Tuning a minibinder against a flavin reductase-like protein

The target is a flavin reductase-like domain-containing protein from Actinomycetota. The site is a patchwork of helices, strands and loops, where charged side chains, hydrophobic patches and exposed backbone lie close together.

Target sequence: MSVEITQVCSAVMEHVAHGVAVLTLIDDAGVRRGMTVGSLTAASAEPPTVLVCIRNRASMHPFLTPGRPVGLSILGPGQSAVSNGFAFGVEDPFAVFPCHAEAGVPIVVGGTAYLTGRVDRALVNHDTTVVIVGVDHGAVLAEGALVHWMRDYYGGLVPVGG

Starting binder, a helical protein of 88 residues: SVEAFLDSLEEKTPESLAEAYKILVKSGAYSPQYIMDDVKPVLKKLSKKEQIEFYRLVWKFEIEYAKENGFSEQMIKDNQGLLDYVNQ

This is the structural model for those sequences.
């Protein structure tokens, strides 16, 4: 195991503050699937696309194929428990955390914004796949952000300069 | 690797999987979610009771780990809430 550089990379990346979203879909058996992502970023403006990086071993990875409808729920400052629940914390986070349907996919209730769309392409990168999502719909629902930094959550952002 | 470490376990029980999880978290090399991506396929081969016990052990660890490392009171409260859910 090449742990030394992996540990360094992990430690450095903790210093990169990021937002938190929940990626959702309905699998081929009609079962809701969701996972927390910290890698969401805008990819293109025209057409609008976003991307996320998903481990190849994640249970939803086989369903992230071109054309798959997906949802992205942008979590708000009070939703750190939602983040942990969809990341690793319960067998069925949908039984604990309410969702509503938008364009046929689950969207987590209480977020600040959401997007729905379809997988445009999936680009394998070693143990991870870069999934580009073509955006179809979305809404901004509230102000605020849930931020993950240094392995903890923050919600009270203060403008620089005070 | 996480997969190789899990494969090295003589027995795959809630206790041994939770211990492996703890070791891997403490290594600093992997996030909890990264580790869980590899644990979940193994965990799903266990009974429902065993899966619940695994999550109970993990959330107990996460609560203590957060306290020991000075993470926020909200993190501890959130983790306690998830432990309470699993214990019902």
């Amino acid at each position: 195991m090449s742990v030394e550089i992996t540990q360094v990379c992990s430690a450095v990346m903790e210093h990169v503050a990021h937002g938190v979203a929940v990626l959702t879909l309905i699998d081929d058996a009609g079962v809701r699937r969701g996972m927390t992502v910290g890698s969401l970023t805008a990819a293109s403006a025209e057409p609008p696309t976003v991307l996320v990086c998903i481990r190849n071993r994640a249970s939803m990875h086989p369903f992230l194929t071109p054309g798959r409808p997906v949802g992205l729920s942008i979590l708000g400052p009070g939703q750190s428990a939602v983040s942990n629940g969809f990341a690793f914390g319960v067998e069925d986070p949908f039984a604990v955390f309410p969702c509503h349907a938008e364009a046929g996919v689950p969207i987590v209730v209480g977020g600040t914004a959401y997007l729905t769309g379809r997988v445009d392409r999936a680009l394998v990168n070693h143990d991870t796949t870069v999934v580009i999502v073509g955006v179809d719909h979305g809404a901004v629902l509230a102000e605020g952000a849930l931020v993950h930094w240094m392995r903890d959550y923050y919600g009270g952002l203060v403008p620089v300069g005070g | 690797s996480v997969e190789a470490f899990l494969d090295s376990l003589e027995e795959k029980t809630p206790e041994s999987l939770a211990e492996a999880y703890k070791i891997l978290v403490k290594s600093g090399a992997y996030s909890p979610q990264y580790i869980m991506d590899d644990v979940k396929p193994v965990l799903k081969k266990l009974s429902k009771k065993e899966q619940i016990e695994f999550y109970r052990l993990v959330w107990k660890f996460e609560i203590e780990y957060a306290k020991e490392n000075g993470f926020s009171e909200q993190m501890i409260k959130d983790n306690q809430g998830l432990l309470d859910y699993v214990n019902q």

All structures here are computed, and the effect of each mutation is inferred from the predicted interface, not measured. Mutations are always in the binder, and each trial modifies the template, the best design so far.

Trial 1 changes Gln33 to Thr, Val58 to Leu and Leu82 to Phe. Gln33 hydrogen-bonds to the target's Thr36 backbone, Val58 has no steady contact, and Leu82 rests on the target's Asn84 and Phe97. What does this do to binding?

Result: Predicted binding strengthens greatly, and this becomes the template. Thr33 loses the hydrogen bond, but Leu58 reaches the target's Phe88, and Phe82 spreads across its Ala81, Asn84, Gly85, Val90 and Phe97. The larger hydrophobic side chains probably bury more surface, though the credit cannot be divided.

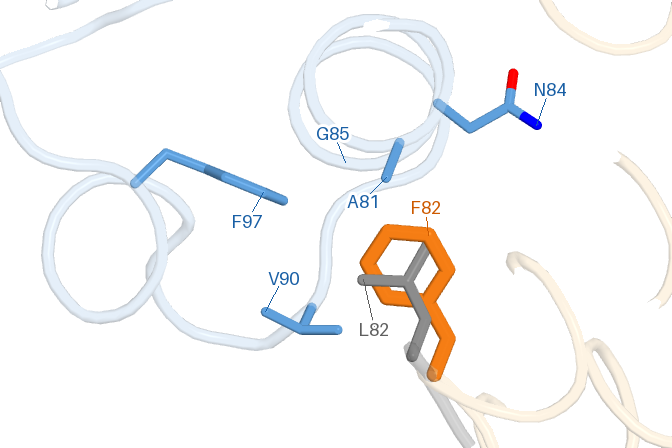
Leu82 to Phe near target Ala81, Asn84, Gly85, Val90 and Phe97, with the old side chain gray, the new one orange and the target's residues blue. Dashes in these pictures mark polar contacts in a single prediction; the text follows the consensus of the predictions, so the two can differ.

Trial 2 changes Lys26 to Glu, Ala29 to Ile and Thr33 back to Gln. Lys26 has no steady contact, loop residue Ala29 grazes the target's Thr6, Gln7 and Ser10, and Thr33 brushes its Ala87 and Phe88. Is this bad news for binding?

Result: No, the prediction is good news, and all three mutations enter the template. Ile29 leans on the target's Gln7 and makes a backbone hydrogen bond to its Ser10, while Gln33 recovers the bond to Thr36. Either could help; Glu26 finds no partner.

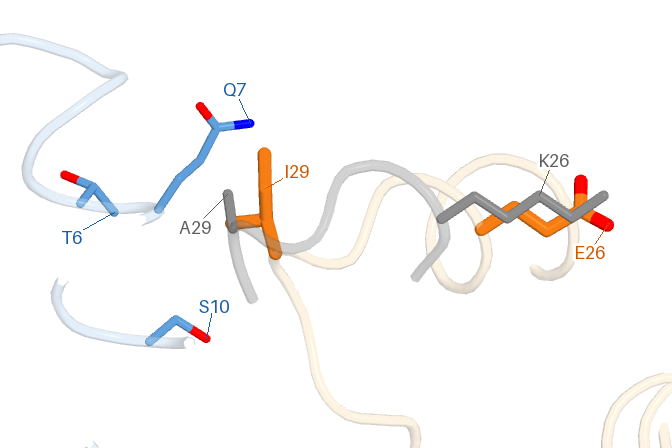
Ala29 to Ile and Lys26 to Glu, with target Thr6, Gln7 and Ser10.

Trial 3 changes Asp38 to Leu and Tyr85 to Ile. Asp38, in helix 3, forms salt bridges with the target's Arg55 and Arg57, and Tyr85 covers its Val90 and Val96. Should this variant bind worse than the template?

Result: Yes, it is predicted to bind far worse. Leu38 still touches the target's Arg57 but cannot pair with its charge, and Ile85 only skims its Val96. Both losses plausibly matter.

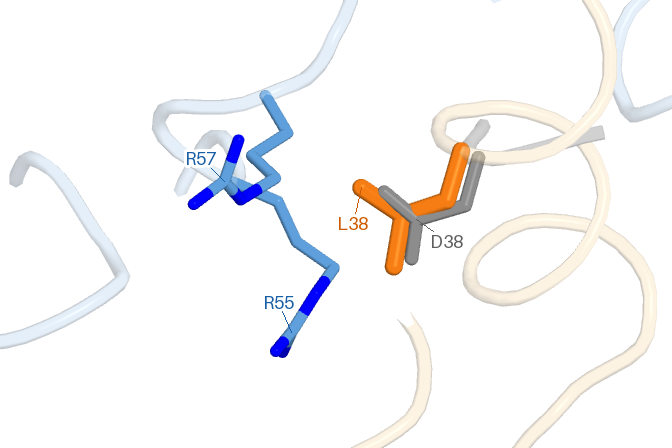
Asp38 to Leu beside target Arg55 and Arg57.

Trial 4 changes Asp37 to Glu and Tyr55 to Arg. Asp37 forms a salt bridge with the target's Arg55, while the binder's Tyr55, in helix 4, lies loosely along the target's loop from Phe88 to Glu91. How does binding respond?

Result: It strengthens in the model, and both mutations join the template. The longer Glu37 keeps the salt bridge and also lies against that arginine. The binder's new Arg55 hydrogen-bonds to the target's Phe88 backbone and touches its Val90. Better reach at either position may explain the gain.

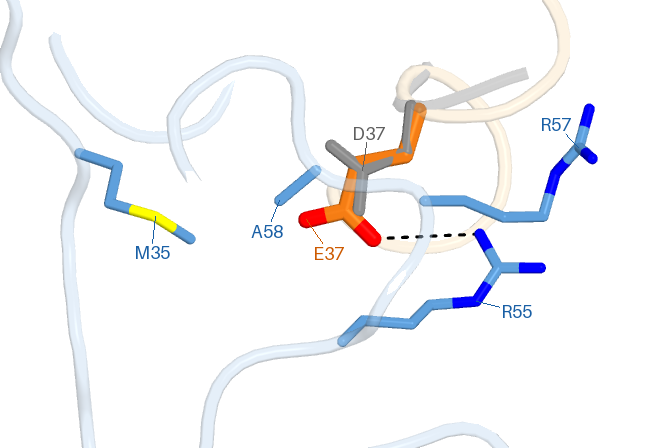
Asp37 to Glu among target Met35, Arg55, Arg57 and Ala58.

Trial 5 changes Tyr65 to Phe and Asp78 to Ser. Tyr65 grazes the target's Arg151, and Asp78, in helix 5, hydrogen-bonds to its Ser80 and Ala81 backbone. Does this spell trouble?

Result: Yes, predicted binding weakens. Phe65 sits much as the tyrosine does, but Ser78 loses both hydrogen bonds, making the shorter, uncharged side chain the likelier cause.

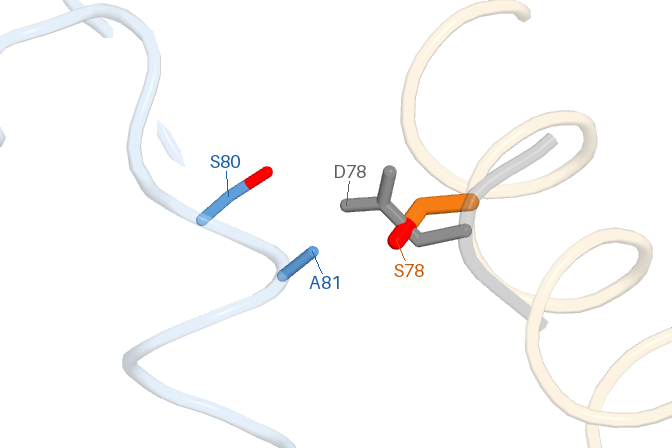
Asp78 to Ser beside target Ser80 and Ala81.

Trial 6 changes Tyr30 to Phe, Pro32 to Glu and Gln33 to Glu. Tyr30 brushes the target's Arg151, Pro32 sits against its Phe88, and Gln33 holds its Thr36 backbone. Would you expect worse binding than the template's?

Result: Yes, the model has it far worse. Phe30 finds the target's Thr6, but Glu32 hardly reaches Phe88 and Glu33 has no steady contact. Negative charges probably suit this partly hydrophobic patch poorly.

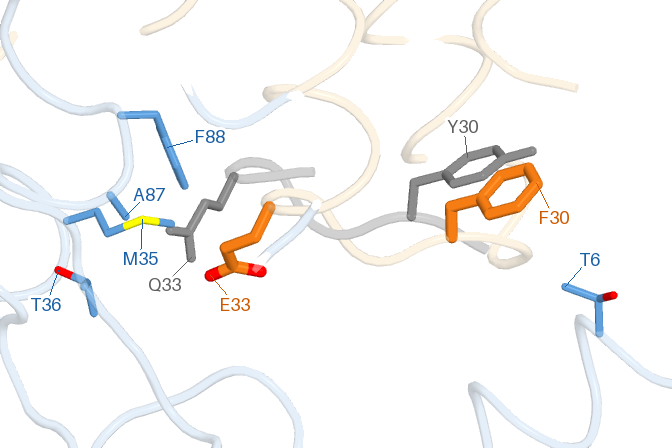
Gln33 to Glu and Tyr30 to Phe, with target Thr6, Met35, Thr36, Ala87 and Phe88.

Trial 7 changes Ser27 to His and Gln33 to Phe. Ser27 lightly touches the target's Gln7, and Gln33 rests on its Ala87 as well as bonding to Thr36. What happens to binding?

Result: Predicted binding falls sharply. His27 has no steady contact. Phe33 meets the target's Ala87 and Phe88 but loses the hydrogen bond, and Glu37 loses its salt bridge. Since the design with Thr33 fares well without that hydrogen bond, the ring's bulk may be part of the problem.

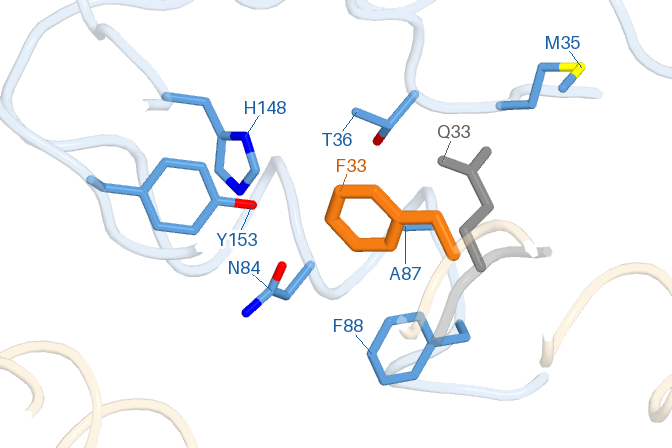
Gln33 to Phe near target Met35, Thr36, Ala87 and Phe88.

Trial 8 changes Glu3 to Phe and Asp38 to Asn. Both acids form salt bridges with the target's Arg57, and Asp38 also pairs with its Arg55. Is that bad news for the binder?

Result: Yes, the predicted loss is large, and the model cannot place the binder reliably. Asn keeps the shape of Asp without the charge, so leaving these arginines short of acidic partners is a plausible cause.

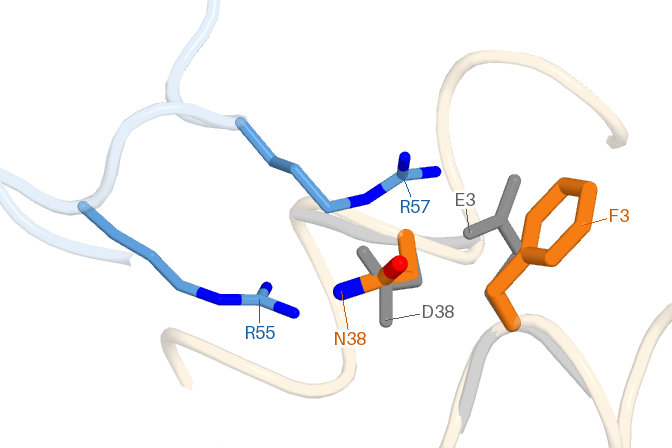
Asp38 to Asn and Glu3 to Phe, laid onto the template's pose, with target Arg55 and Arg57.

Trial 9 changes Tyr21 to Ile, Ile29 to Trp and Gln33 to Tyr. Tyr21 skims the target's Phe88, Ile29 meets its Gln7 and Ser10, and Gln33 bonds to its Thr36. Should this one fall behind the template?

Result: Yes, far behind in predicted binding, with no trustworthy placement. Large rings at 29 and 33 may crowd the interface, but there are no contacts to confirm it.

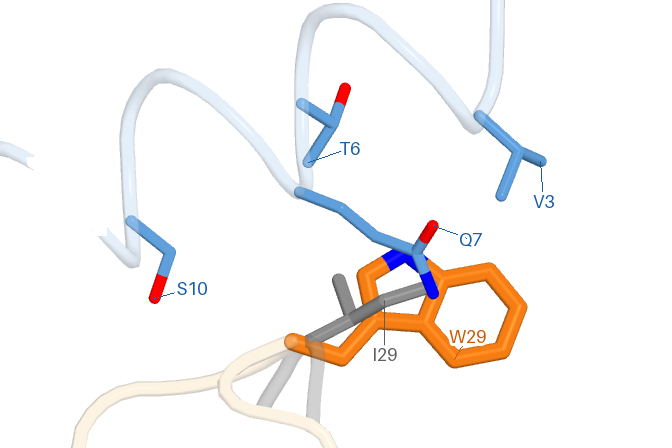
Ile29 to Trp with target Val3, Thr6, Gln7 and Ser10.

Trial 10 changes Tyr30 to Glu, Lys40 to Asp and Lys44 to Phe. Tyr30 and Lys40 just reach the target's Arg151 and Ala87, respectively, and Lys44 has no steady contact. What is the effect on binding?

Result: The computed binding weakens. The new side chains make glancing contacts at most, while the binder's Gly28, Ile29 and Tyr34 lose hydrogen bonds. The mutations may act indirectly, by shifting that stretch of the binder.

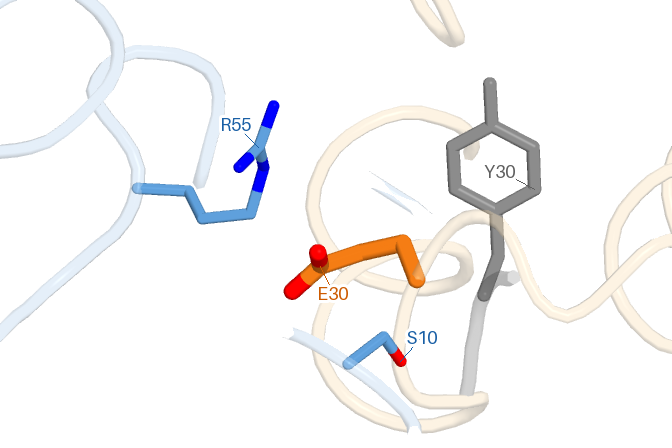
Tyr30 to Glu with target Ser10 and Arg55.

Trial 11 changes Gly28 to Trp, Pro32 to Leu and Asp38 to Arg. Gly28 makes a backbone hydrogen bond to the target's Arg151, Pro32 touches its Phe88, and Asp38 pairs with its Arg55 and Arg57. Will binding suffer?

Result: Yes, severely in the prediction, and the binder's position becomes uncertain. Arg38 would face like charges, and tryptophan may not fit a loop position held by glycine.

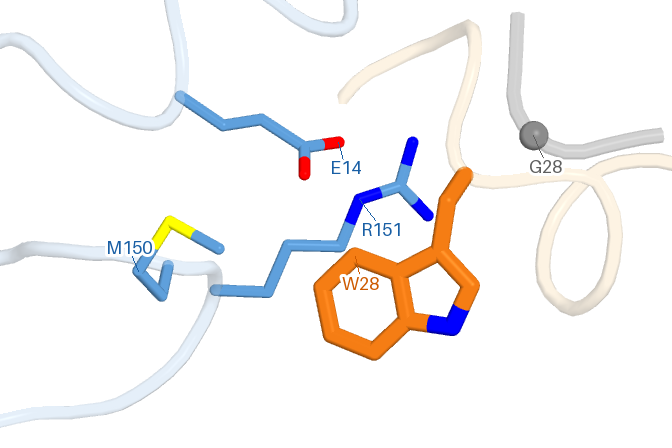
Gly28 to Trp, laid onto the template's pose, with target Glu14, Met150 and Arg151.

Trial 12 changes Glu37 to Lys, Lys44 to Glu and the binder's Arg55 to Lys. Glu37 pairs with the target's Arg55, Lys44 has no steady partner, and the binder's Arg55 holds the target's Phe88 backbone. Is this a weaker binder than the template?

Result: Yes, it is expected to be far weaker, and no dependable complex emerges. Repulsion between Lys37 and the target's arginines is a likely contributor, though it is not tested alone.

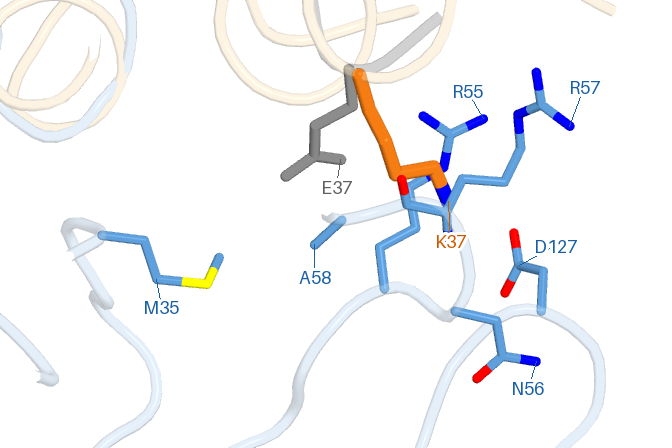
Glu37 to Lys, laid onto the template's pose, near target Arg55, Arg57, Ala58 and Asp127.

Trial 13 changes Pro32 to Phe, Gln33 to Phe and Phe82 to Thr. Pro32 and Gln33 touch the target's Phe88 and Ala87, respectively, and Phe82 covers its surface from Ala81 to Val90. What does this combination do?

Result: It greatly weakens predicted binding. Phe32 meets the target's Arg151 instead, Phe33 touches its Thr36 without a hydrogen bond, and Thr82 keeps only its Gly89. Threonine seems too small for that surface, and the new rings may add to the cost.

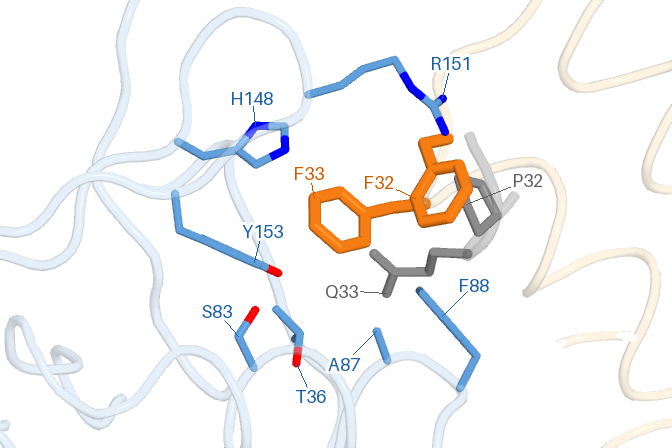
Gln33 to Phe and Pro32 to Phe near target Thr36, Ala87, Phe88 and Arg151.

Trial 14 changes Val25 to Leu, Phe71 to Leu and Phe82 to Met. Val25 grazes the target's Arg151, loop residue Phe71 lies on its Arg151 and Asp152, and Phe82 spans the patch around its Gly85. Is this bad news?

Result: Yes, modelled binding drops steeply. Leu25 changes little, Leu71 keeps only the target's Asp152, and Met82 touches its patch lightly. Flat rings appear to cover these surfaces better than aliphatic chains.

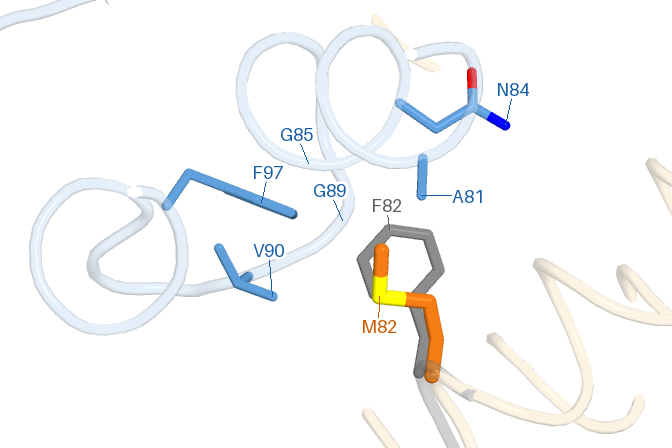
Phe82 to Met with target Ala81, Asn84, Gly85, Gly89, Val90 and Phe97.

Trial 15 changes Gln33 to Glu and Phe71 to Tyr. The originals contact the target's Thr36 and Ala87, and its Arg151 and Asp152, respectively. Should the variant bind worse than the template?

Result: Yes, it is predicted to bind worse. Tyr71 keeps the ring's contacts, whereas Glu33 shifts to the target's Phe88 and Pro32 loses its place there. Suspicion falls on Glu33, which cannot donate a hydrogen bond as glutamine does.

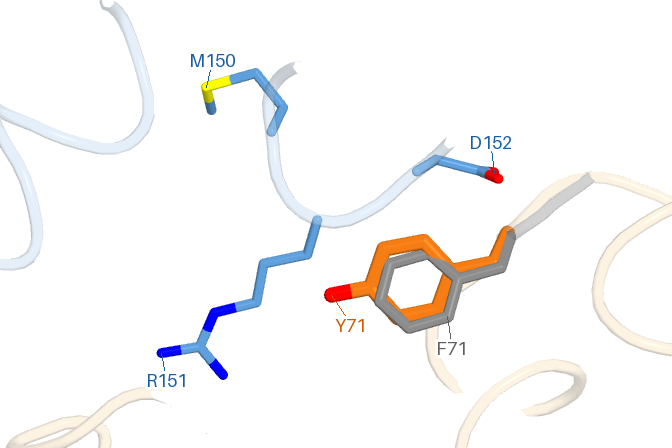
Phe71 to Tyr beside target Met150, Arg151 and Asp152.

Trial 16 changes Gln33 to Ser, Lys44 to His and Glu62 to Trp. Gln33 bonds to the target's Thr36, Lys44 has no steady contact, and Glu62 brushes its Phe88. Where does binding go?

Result: Far down, by prediction. No new side chain holds a steady contact, and Gly28, Ile29 and Pro32 lose their partners. Shortening residue 33 alone is an unconvincing explanation given Thr33, so the cause remains unclear.

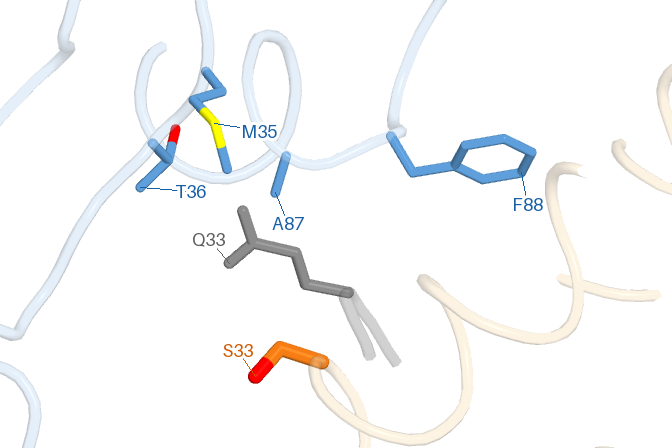
Gln33 to Ser with target Met35, Thr36, Ala87 and Phe88.

Trial 17 changes Tyr34 to Leu and Tyr85 to Phe. Tyr34 lies against the target's Arg55, bonds to it through the backbone and hydrogen-bonds to its Asp127; Tyr85 covers its Val90 and Val96. Does this harm binding?

Result: Yes, predicted binding is far weaker, with no reliable docking. Phe85 keeps a ring, while Leu34 loses both ring and hydroxyl, making it the stronger suspect.

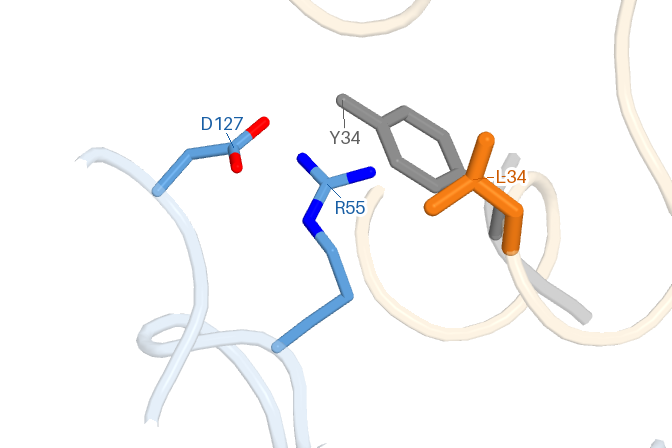
Tyr34 to Leu with target Arg55 and Asp127.

The best design is therefore the template from trial 4, with a confidently modelled interface and far better predicted binding than the start. It carries Glu26, Ile29, Glu37, Arg55, Leu58 and Phe82.

Final sequence: SVEAFLDSLEEKTPESLAEAYKILVESGIYSPQYIMEDVKPVLKKLSKKEQIEFRRLLWKFEIEYAKENGFSEQMIKDNQGFLDYVNQ

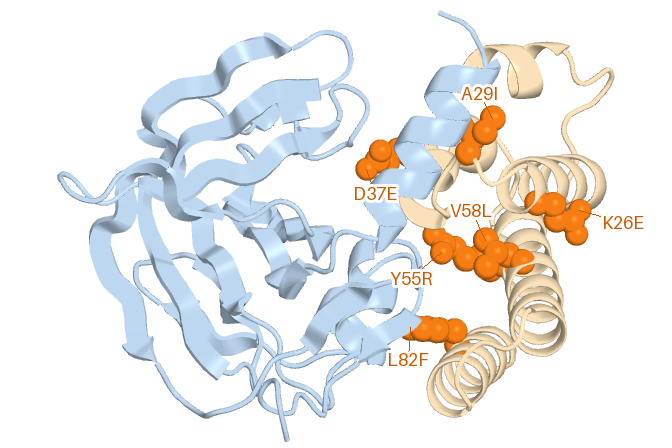
The final complex, with the target pale blue, the binder pale orange and the side chains that differ from the start as orange spheres.

What does this target want? Because mutations come in groups, each preference is an inference. The predictions favor acids at binder positions 3, 37 and 38, facing the target's Arg55 and Arg57, with Tyr34 reaching its Asp127. They favor hydrophobic cover for the target's surface around Phe88 and Val90, from the binder's Pro32, Met36, Trp59, Phe82 and Tyr85, and an aromatic ring at 71 against the target's Arg151. The binder's Gly28, Ile29, Gln33, Arg55 and Asp78 supply hydrogen bonds, often involving backbone. The predictions disfavor removing or reversing the negative charges, placing acids or large rings at 32 and 33, putting tryptophan at 28 or 29, and giving up the rings at 34, 71, 82 and 85.